The target was the NtrC family nitrogen regulation response regulator NtrX from Roseivirga pacifica.

Target sequence: MRDQNNLSARILIVDDNPLCIKILSRLCSKWGFETVTANNSQQALDALSTTSIDLVVSDIYIPGMDGLLLSKKIKEVNPSTPLILTSGFEAQEIESKNVAKRPFIQKPYTPSEMHELIVNQLHGKVRKSA

Starting minibinder sequence: MTREEFMRRLNALLAKLPPDSRRKVIRAVASGADDPGLDDALNPDSATVWAALFIYAQYLKEQQ

The predicted pose of the binder on its target:
Amino acid sequence: MRDQNNLSARILIVDDNPLCIKILSRLCSKWGFETVTANNSQQALDALSTTSIDLVVSDIYIPGMDGLLLSKKIKEVNPSTPLILTSGFEAQEIESKNVAKRPFIQKPYTPSEMHELIVNQLHGKVRKSA
Amino acid sequence: MTREEFMRRLNALLAKLPPDSRRKVIRAVASGADDPGLDDALNPDSATVWAALFIYAQYLKEQQ
């Protein structure tokens, strides 16, 4: 079995906004990550059950169930898989309070901000798998 | 958001950019964020460029 820190990291991007998916997917590819995309909660859960996923980046507002409920389901199935929550720039303050215990980044974010958060979340998992 | 509000927000952000960055964002928006236009605009680590692209992403979603 071969250990490959960046090449083995596969990121699931969950967002119903096609341009946001395109943006983050292209950034992740430029950073050397593989990506799987999902437009709703069911697609995200299917990907998690059929593909090895090292990190999830999910919008809070997605069709089917919100990202907070999705994060709870991921913890039940794969408790070691980290999750980053994102929200639009007009997200309500109440939703921000609900995500306070999870890694979170609000749109608009810069590539550097997202990259740092992704690497921080992968840090222990990717290096330990080596 | 309305088209009028989108243009107002976009123009305010573009005014903060150097001319080259401004042209890249405008081209990406005008092309509907096709792959070449988006790749060209995504080069800089500029908070203003990214804010413009995310505002456009939100505007497009609301038009669906």

All structures, and all judgments of whether a swap helped, harmed or preserved binding, were computed rather than measured.

The first step put leucine in place of the binder's Asp35 and serine in place of Lys61, and predicted binding ended up far weaker. Asp35, on helix 3, had formed salt bridges with the target's Lys22 and Arg26. Lys61, on helix 4, had paired with the target's Asp16 and rested against Asn17. Losing the complementary charges probably hurt, though the two swaps could not be weighed separately. The starting sequence remained the working design.

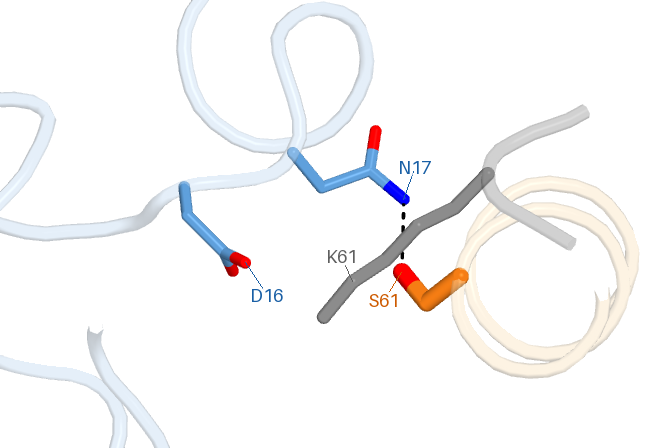
Serine (orange) in place of the binder's Lys61 (gray), with the target's Asp16 and Asn17 in blue. These views use one predicted model apiece and draw its polar contacts as dashes; some don't hold up in repeat predictions, and the text doesn't count them.

Relative to the working design, methionine in place of Asp45 with alanine in place of Phe54 was predicted to strongly disfavor complex formation. Asp45, in a loop, had no lasting partner, whereas Phe54 on helix 4 had nestled among the target's Cys20, Lys107, Pro108 and Tyr109. A methyl group could hardly fill the space of that ring, which suggested a cause without isolating it.

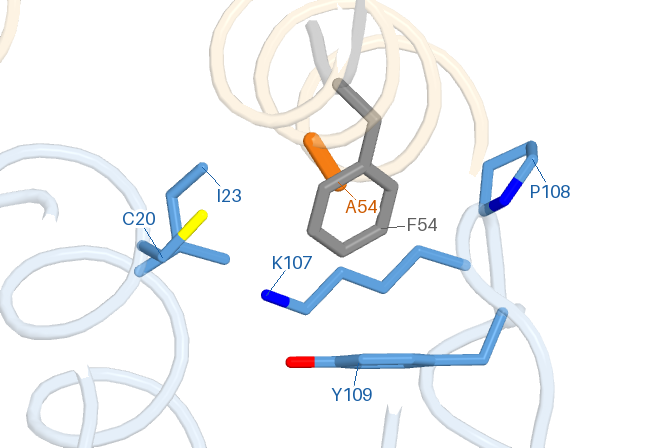
Alanine in place of Phe54, with the target's Cys20, Ile23, Lys107, Pro108 and Tyr109.

Leucine in place of Lys61 was evaluated next, and modelled binding was far weaker than in the working design. Leucine offered a hydrocarbon surface but no charge to answer the target's Asp16. As a lone swap, it showed that this position mattered, most likely for its salt bridge.

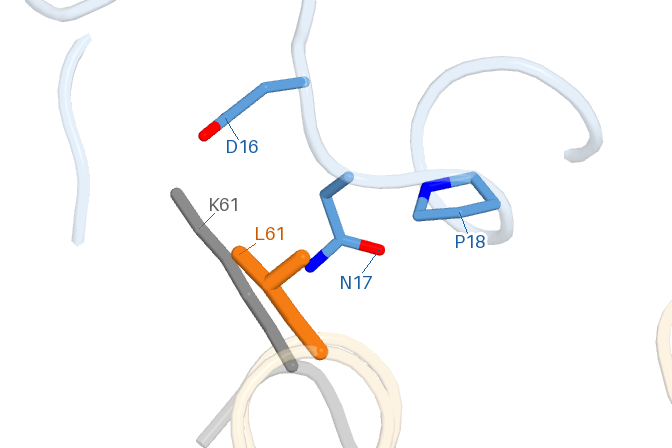
Leucine in place of Lys61, with the target's Asp16, Asn17 and Pro18.

The binder carrying glutamate in place of Asp39 underperformed the working design in predicted binding. Asp39, on helix 3, had lain against the target's Arg26 and formed a salt bridge with it. Glutamate kept the charge, so its extra length may have fitted poorly, but no reliable model of the complex was available to check this.

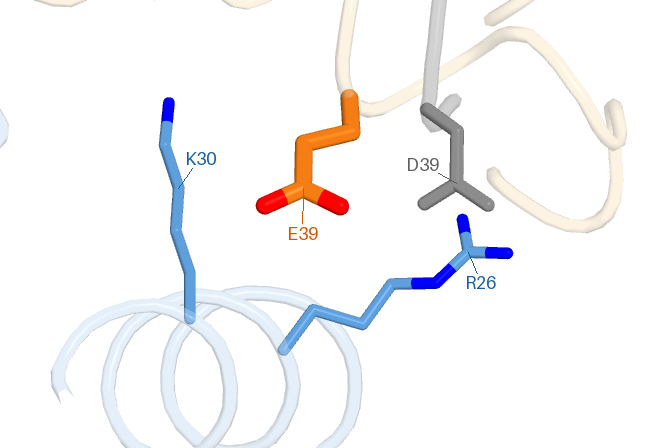
Glutamate in place of Asp39, with the target's Arg26 and Lys30.

With phenylalanine in place of Arg9 and arginine in place of Leu53, the computed interaction was greatly weakened. Arg9, on helix 1, had only grazed the target's Phe89, while Leu53 on helix 4 had packed against the target's Ile23. A charged group beside that nonpolar side chain was a plausible penalty, although either swap could have contributed.

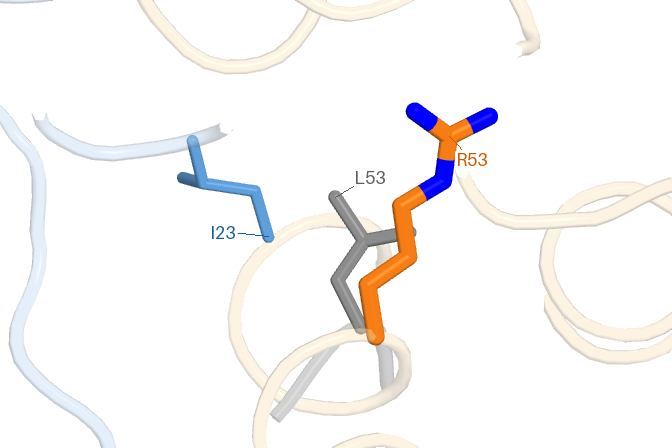
Arginine in place of Leu53, with the target's Ile23.

With isoleucine in place of Leu53 and asparagine in place of Gln58, the binder's predicted hold was about the same. Ile53 only brushed the target's Ile23, and Asn58 gave up glutamine's packing against the target's Phe89 for a faint contact with Asn17. Elsewhere, the binder's Ala33 shifted its backbone hydrogen bond from the target's Lys22 to Arg26, and the binder's Asp34 paired with Lys22. Such gains may have offset the lost packing. Neither swap was kept.

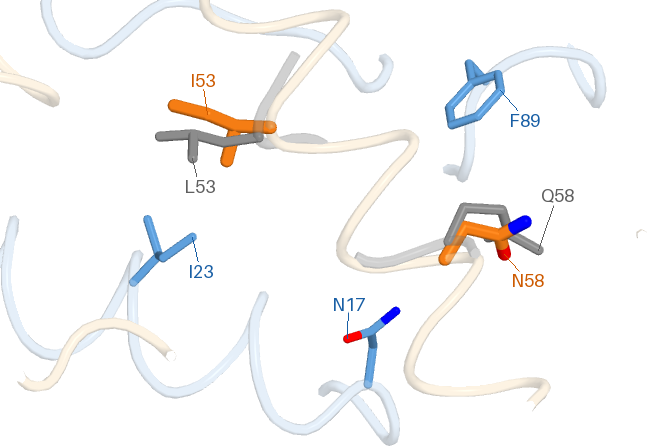
Asparagine in place of Gln58 and isoleucine in place of Leu53, with the target's Asn17, Ile23 and Phe89.

The next step put asparagine in place of Asp45, and the binder came out weaker in the prediction. The swap removed a negative charge while roughly preserving shape. Since this loop residue had made no stable contact with the target, the contacts did not explain the loss.

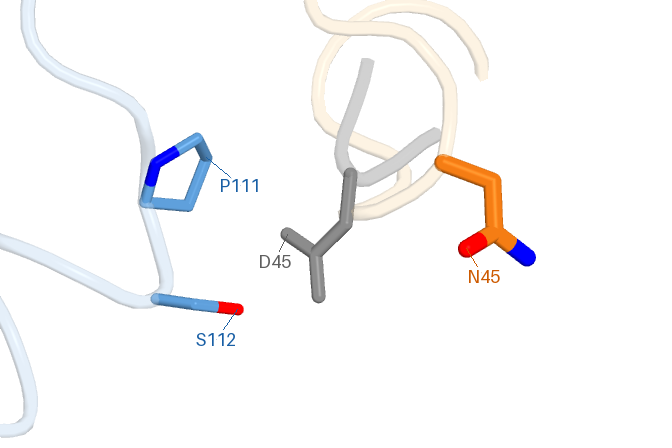
Asparagine in place of Asp45, with the target's Pro111 and Ser112.

Compared with the working design, tyrosine in place of Asp39 with valine in place of Gln58 was predicted to disfavor the complex. Tyrosine could not reproduce the salt bridge to the target's Arg26. Valine, which branches close to the backbone and suits helices less well, replaced a glutamine that had reached from helix 4 to the target's Phe89. Either change might have been responsible.

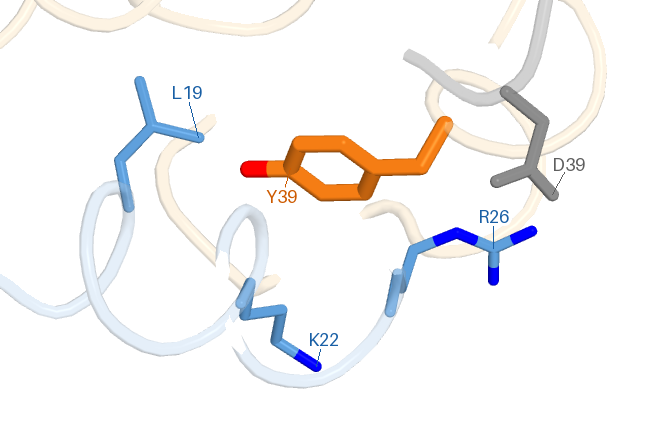
Tyrosine in place of Asp39, with the target's Leu19, Lys22 and Arg26.

Tryptophan in place of Phe54 was evaluated together with isoleucine in place of Lys61, and this binder was expected to bind far more weakly. The larger ring may have crowded the site around the target's Cys20 and Pro108. However, removing the lysine opposite the target's Asp16 had already been very costly alone, so this step said little about tryptophan.

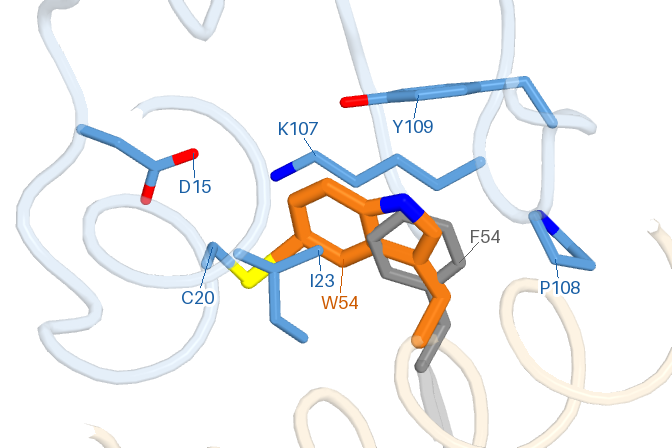
Tryptophan in place of Phe54, with target residues including Cys20, Lys107, Pro108 and Tyr109.

A binder carrying isoleucine in place of Leu38 and threonine in place of Ala47 fell short of the working design in modelled binding. Leu38 on helix 3 had leaned on the target's Lys22, and Ala47 on helix 4 on the target's Thr110. Both replacements branch at the beta carbon, which may have strained the helices or their packing.

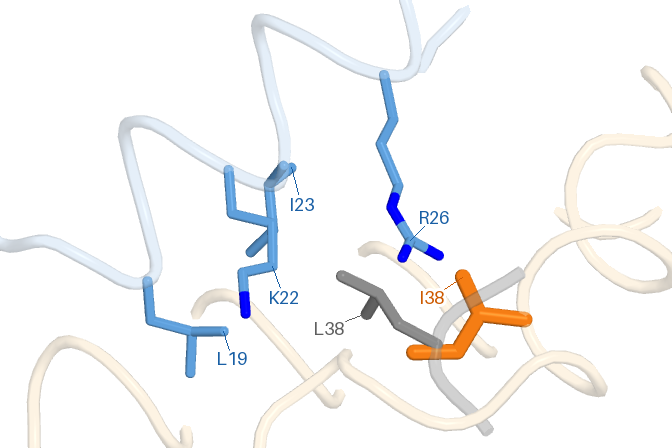
Isoleucine in place of Leu38, with the target's Leu19, Lys22, Ile23 and Arg26.

In the variant with asparagine in place of Ala57 and methionine in place of Gln58, the predicted interaction was sharply weakened. Ala57 had sat against the target's Leu19 and made a backbone hydrogen bond to Asn17, a close approach that perhaps left no room for a larger residue. The simultaneous change beside the target's Phe89 left the cause uncertain.

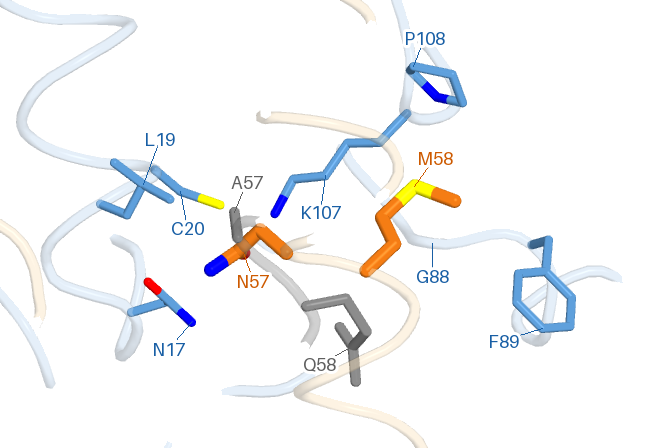
Methionine in place of Gln58 and asparagine in place of Ala57, with target residues including Asn17, Leu19 and Phe89.

With leucine in place of Gln58 as the only swap, the binder's computed hold was much weaker. Glutamine's packing against the target's Phe89 did not explain this, since leucine usually suits an aromatic neighbor. Every variant with a nonpolar residue here had lost ground while the one with asparagine had not, suggesting a preference for a polar amide.

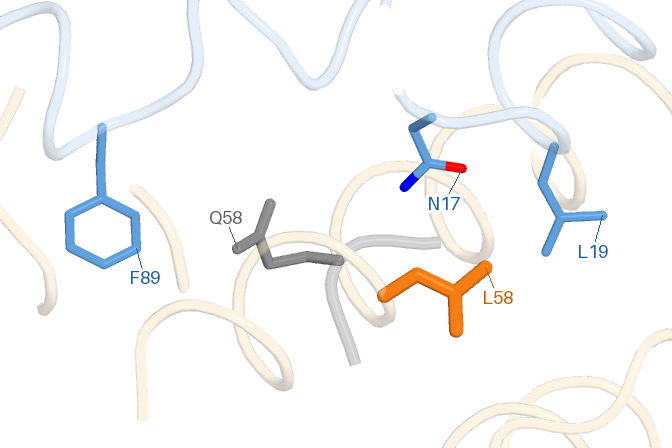
Leucine in place of Gln58, with the target's Asn17, Leu19 and Phe89.

Putting tryptophan in place of Ala33 and serine in place of Asp39 left predicted binding much like that of the working design. From its loop, Trp33 kept alanine's contact with the target's Leu19, reached Ile23, and made its backbone hydrogen bond to Arg26 instead of Lys22. Ser39 lost the salt bridge to Arg26, but the binder's Asp34 now paired with both of these basic target residues, possibly compensating. The swaps were not carried forward.

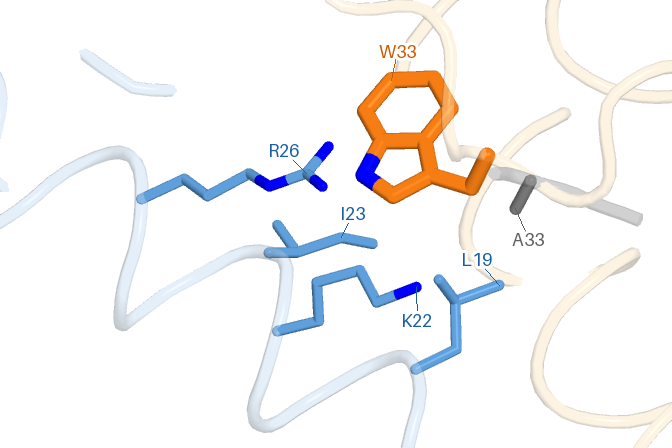
Tryptophan in place of Ala33, with the target's Leu19, Lys22, Ile23 and Arg26.

Relative to the working design, arginine in place of Ala47 with phenylalanine in place of Tyr56 was predicted to strongly favor complex formation. Where alanine had touched only the target's Thr110, Arg47 also packed against Pro108, hydrogen bonded to its backbone and formed a salt bridge with Glu113. Further along helix 4, Phe56 kept tyrosine's contact with the target's Leu19. The binder's Leu42 and Asp45 also engaged the target's Ile23 and Ser112, respectively. Arginine's reach and charge offered a plausible explanation, but neither swap was tested alone. Both entered the working design.

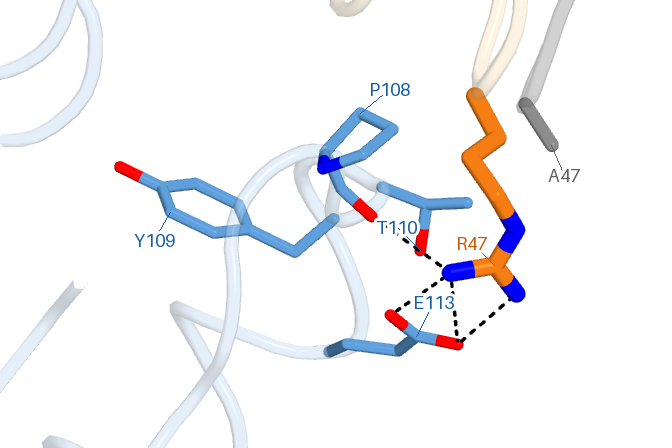
Arginine in place of Ala47, with the target's Pro108, Tyr109, Thr110 and Glu113.

Leucine in place of Ile55 was then evaluated, and modelled binding was about as strong as in the new working design. This helix 4 position lost its contact with the target's Phe89, and the binder's Leu42 and Leu53 drew away from the target's Ile23. A new hydrogen bond from the binder's Asn43 to the target's Lys30 may have helped balance the losses. The working design stayed as it was.

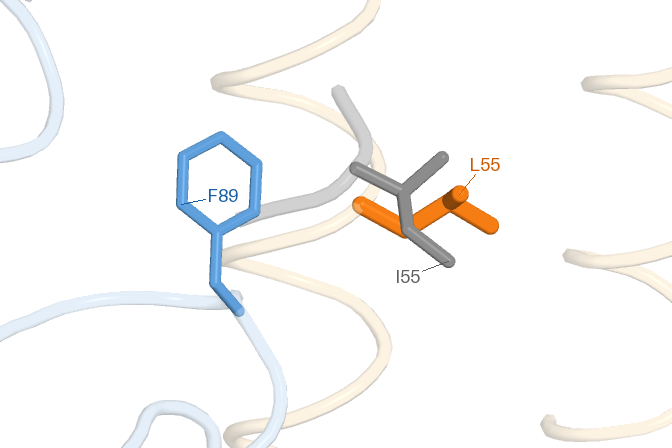
Leucine in place of Ile55, with the target's Phe89.

The binder carrying tyrosine in place of Arg9 along with leucine in place of Ile55 outperformed the working design in predicted binding. Both old residues had touched the target's Phe89, arginine only lightly, and neither new one held a lasting contact. The bond from the binder's Asn43 to the target's Lys30 appeared again. Since Leu55 alone had been neutral, the gain pointed to Tyr9, at least in this pairing, though its contacts did not reveal why. Both swaps were kept.

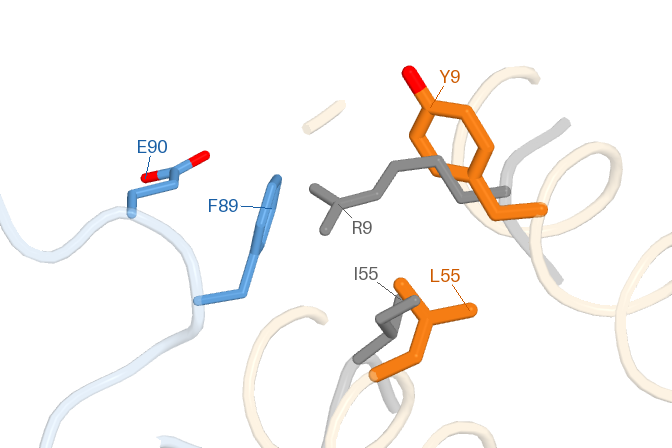
Tyrosine in place of Arg9 and leucine in place of Ile55, with the target's Phe89 and Glu90.

With methionine in place of Trp50, the computed interaction was greatly strengthened. In the working design, this helix 4 tryptophan had lain against the target's Ile23 and Tyr109, whereas methionine settled against Tyr109 and Pro111. A slimmer, flexible nonpolar chain may have followed that surface better than a rigid ring system. The swap was carried forward.

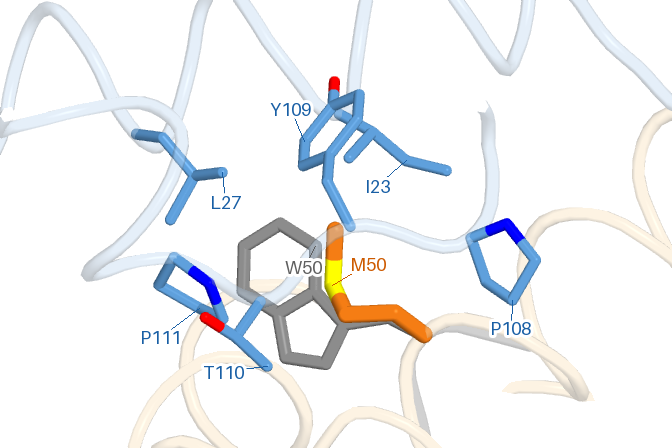
Methionine in place of Trp50, with target residues including Ile23, Tyr109 and Pro111.

That step gave the best design overall, which was predicted to bind far better than the start and had a confidently modelled interface. Its new residues were Tyr9, Arg47, Met50, Leu55 and Phe56.

Final sequence: MTREEFMRYLNALLAKLPPDSRRKVIRAVASGADDPGLDDALNPDSRTVMAALFLFAQYLKEQQ

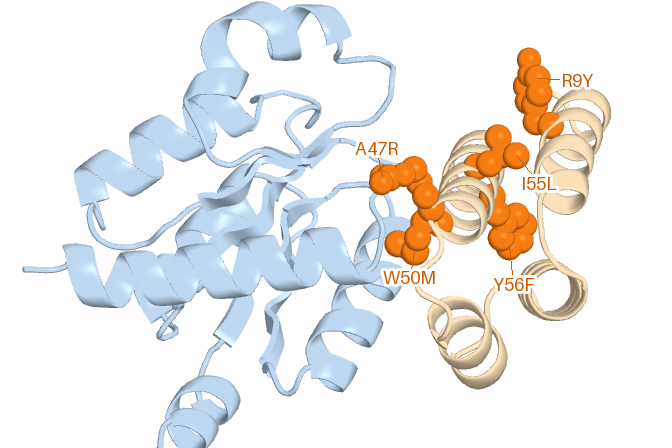
The whole final complex, with the target in pale blue, the binder in pale orange and the side chains that differ from the start as orange spheres.

Taken together, the predictions favored a binder whose helix 4 presented a nonpolar face between positive charges. Arg47 met the target's Glu113 and the backbone of Pro108, while Lys61 met the target's Asp16. Between them, the favored binder had a flexible methionine at 50, phenylalanine at 54 against the target's Cys20, Ile23 and Lys107 to Tyr109, and an aromatic ring at 56 and a small alanine at 57 against the target's Leu19. On helix 3, Asp35 and Asp39 complemented the target's basic patch of Lys22 and Arg26, with Leu38 packed alongside. The binder's Asp45 hydrogen bonded to the target's Ser112.

The clearest swaps to avoid, according to the predictions, were leucine at binder position 58 or 61, followed by glutamate at 39 and asparagine at 45. Paired swaps also cautioned, less conclusively, against removing the charge at 35, adding one at 53, shrinking 54 or enlarging 57. Steady packing against the target's Phe89 appeared dispensable, since the best design did without it.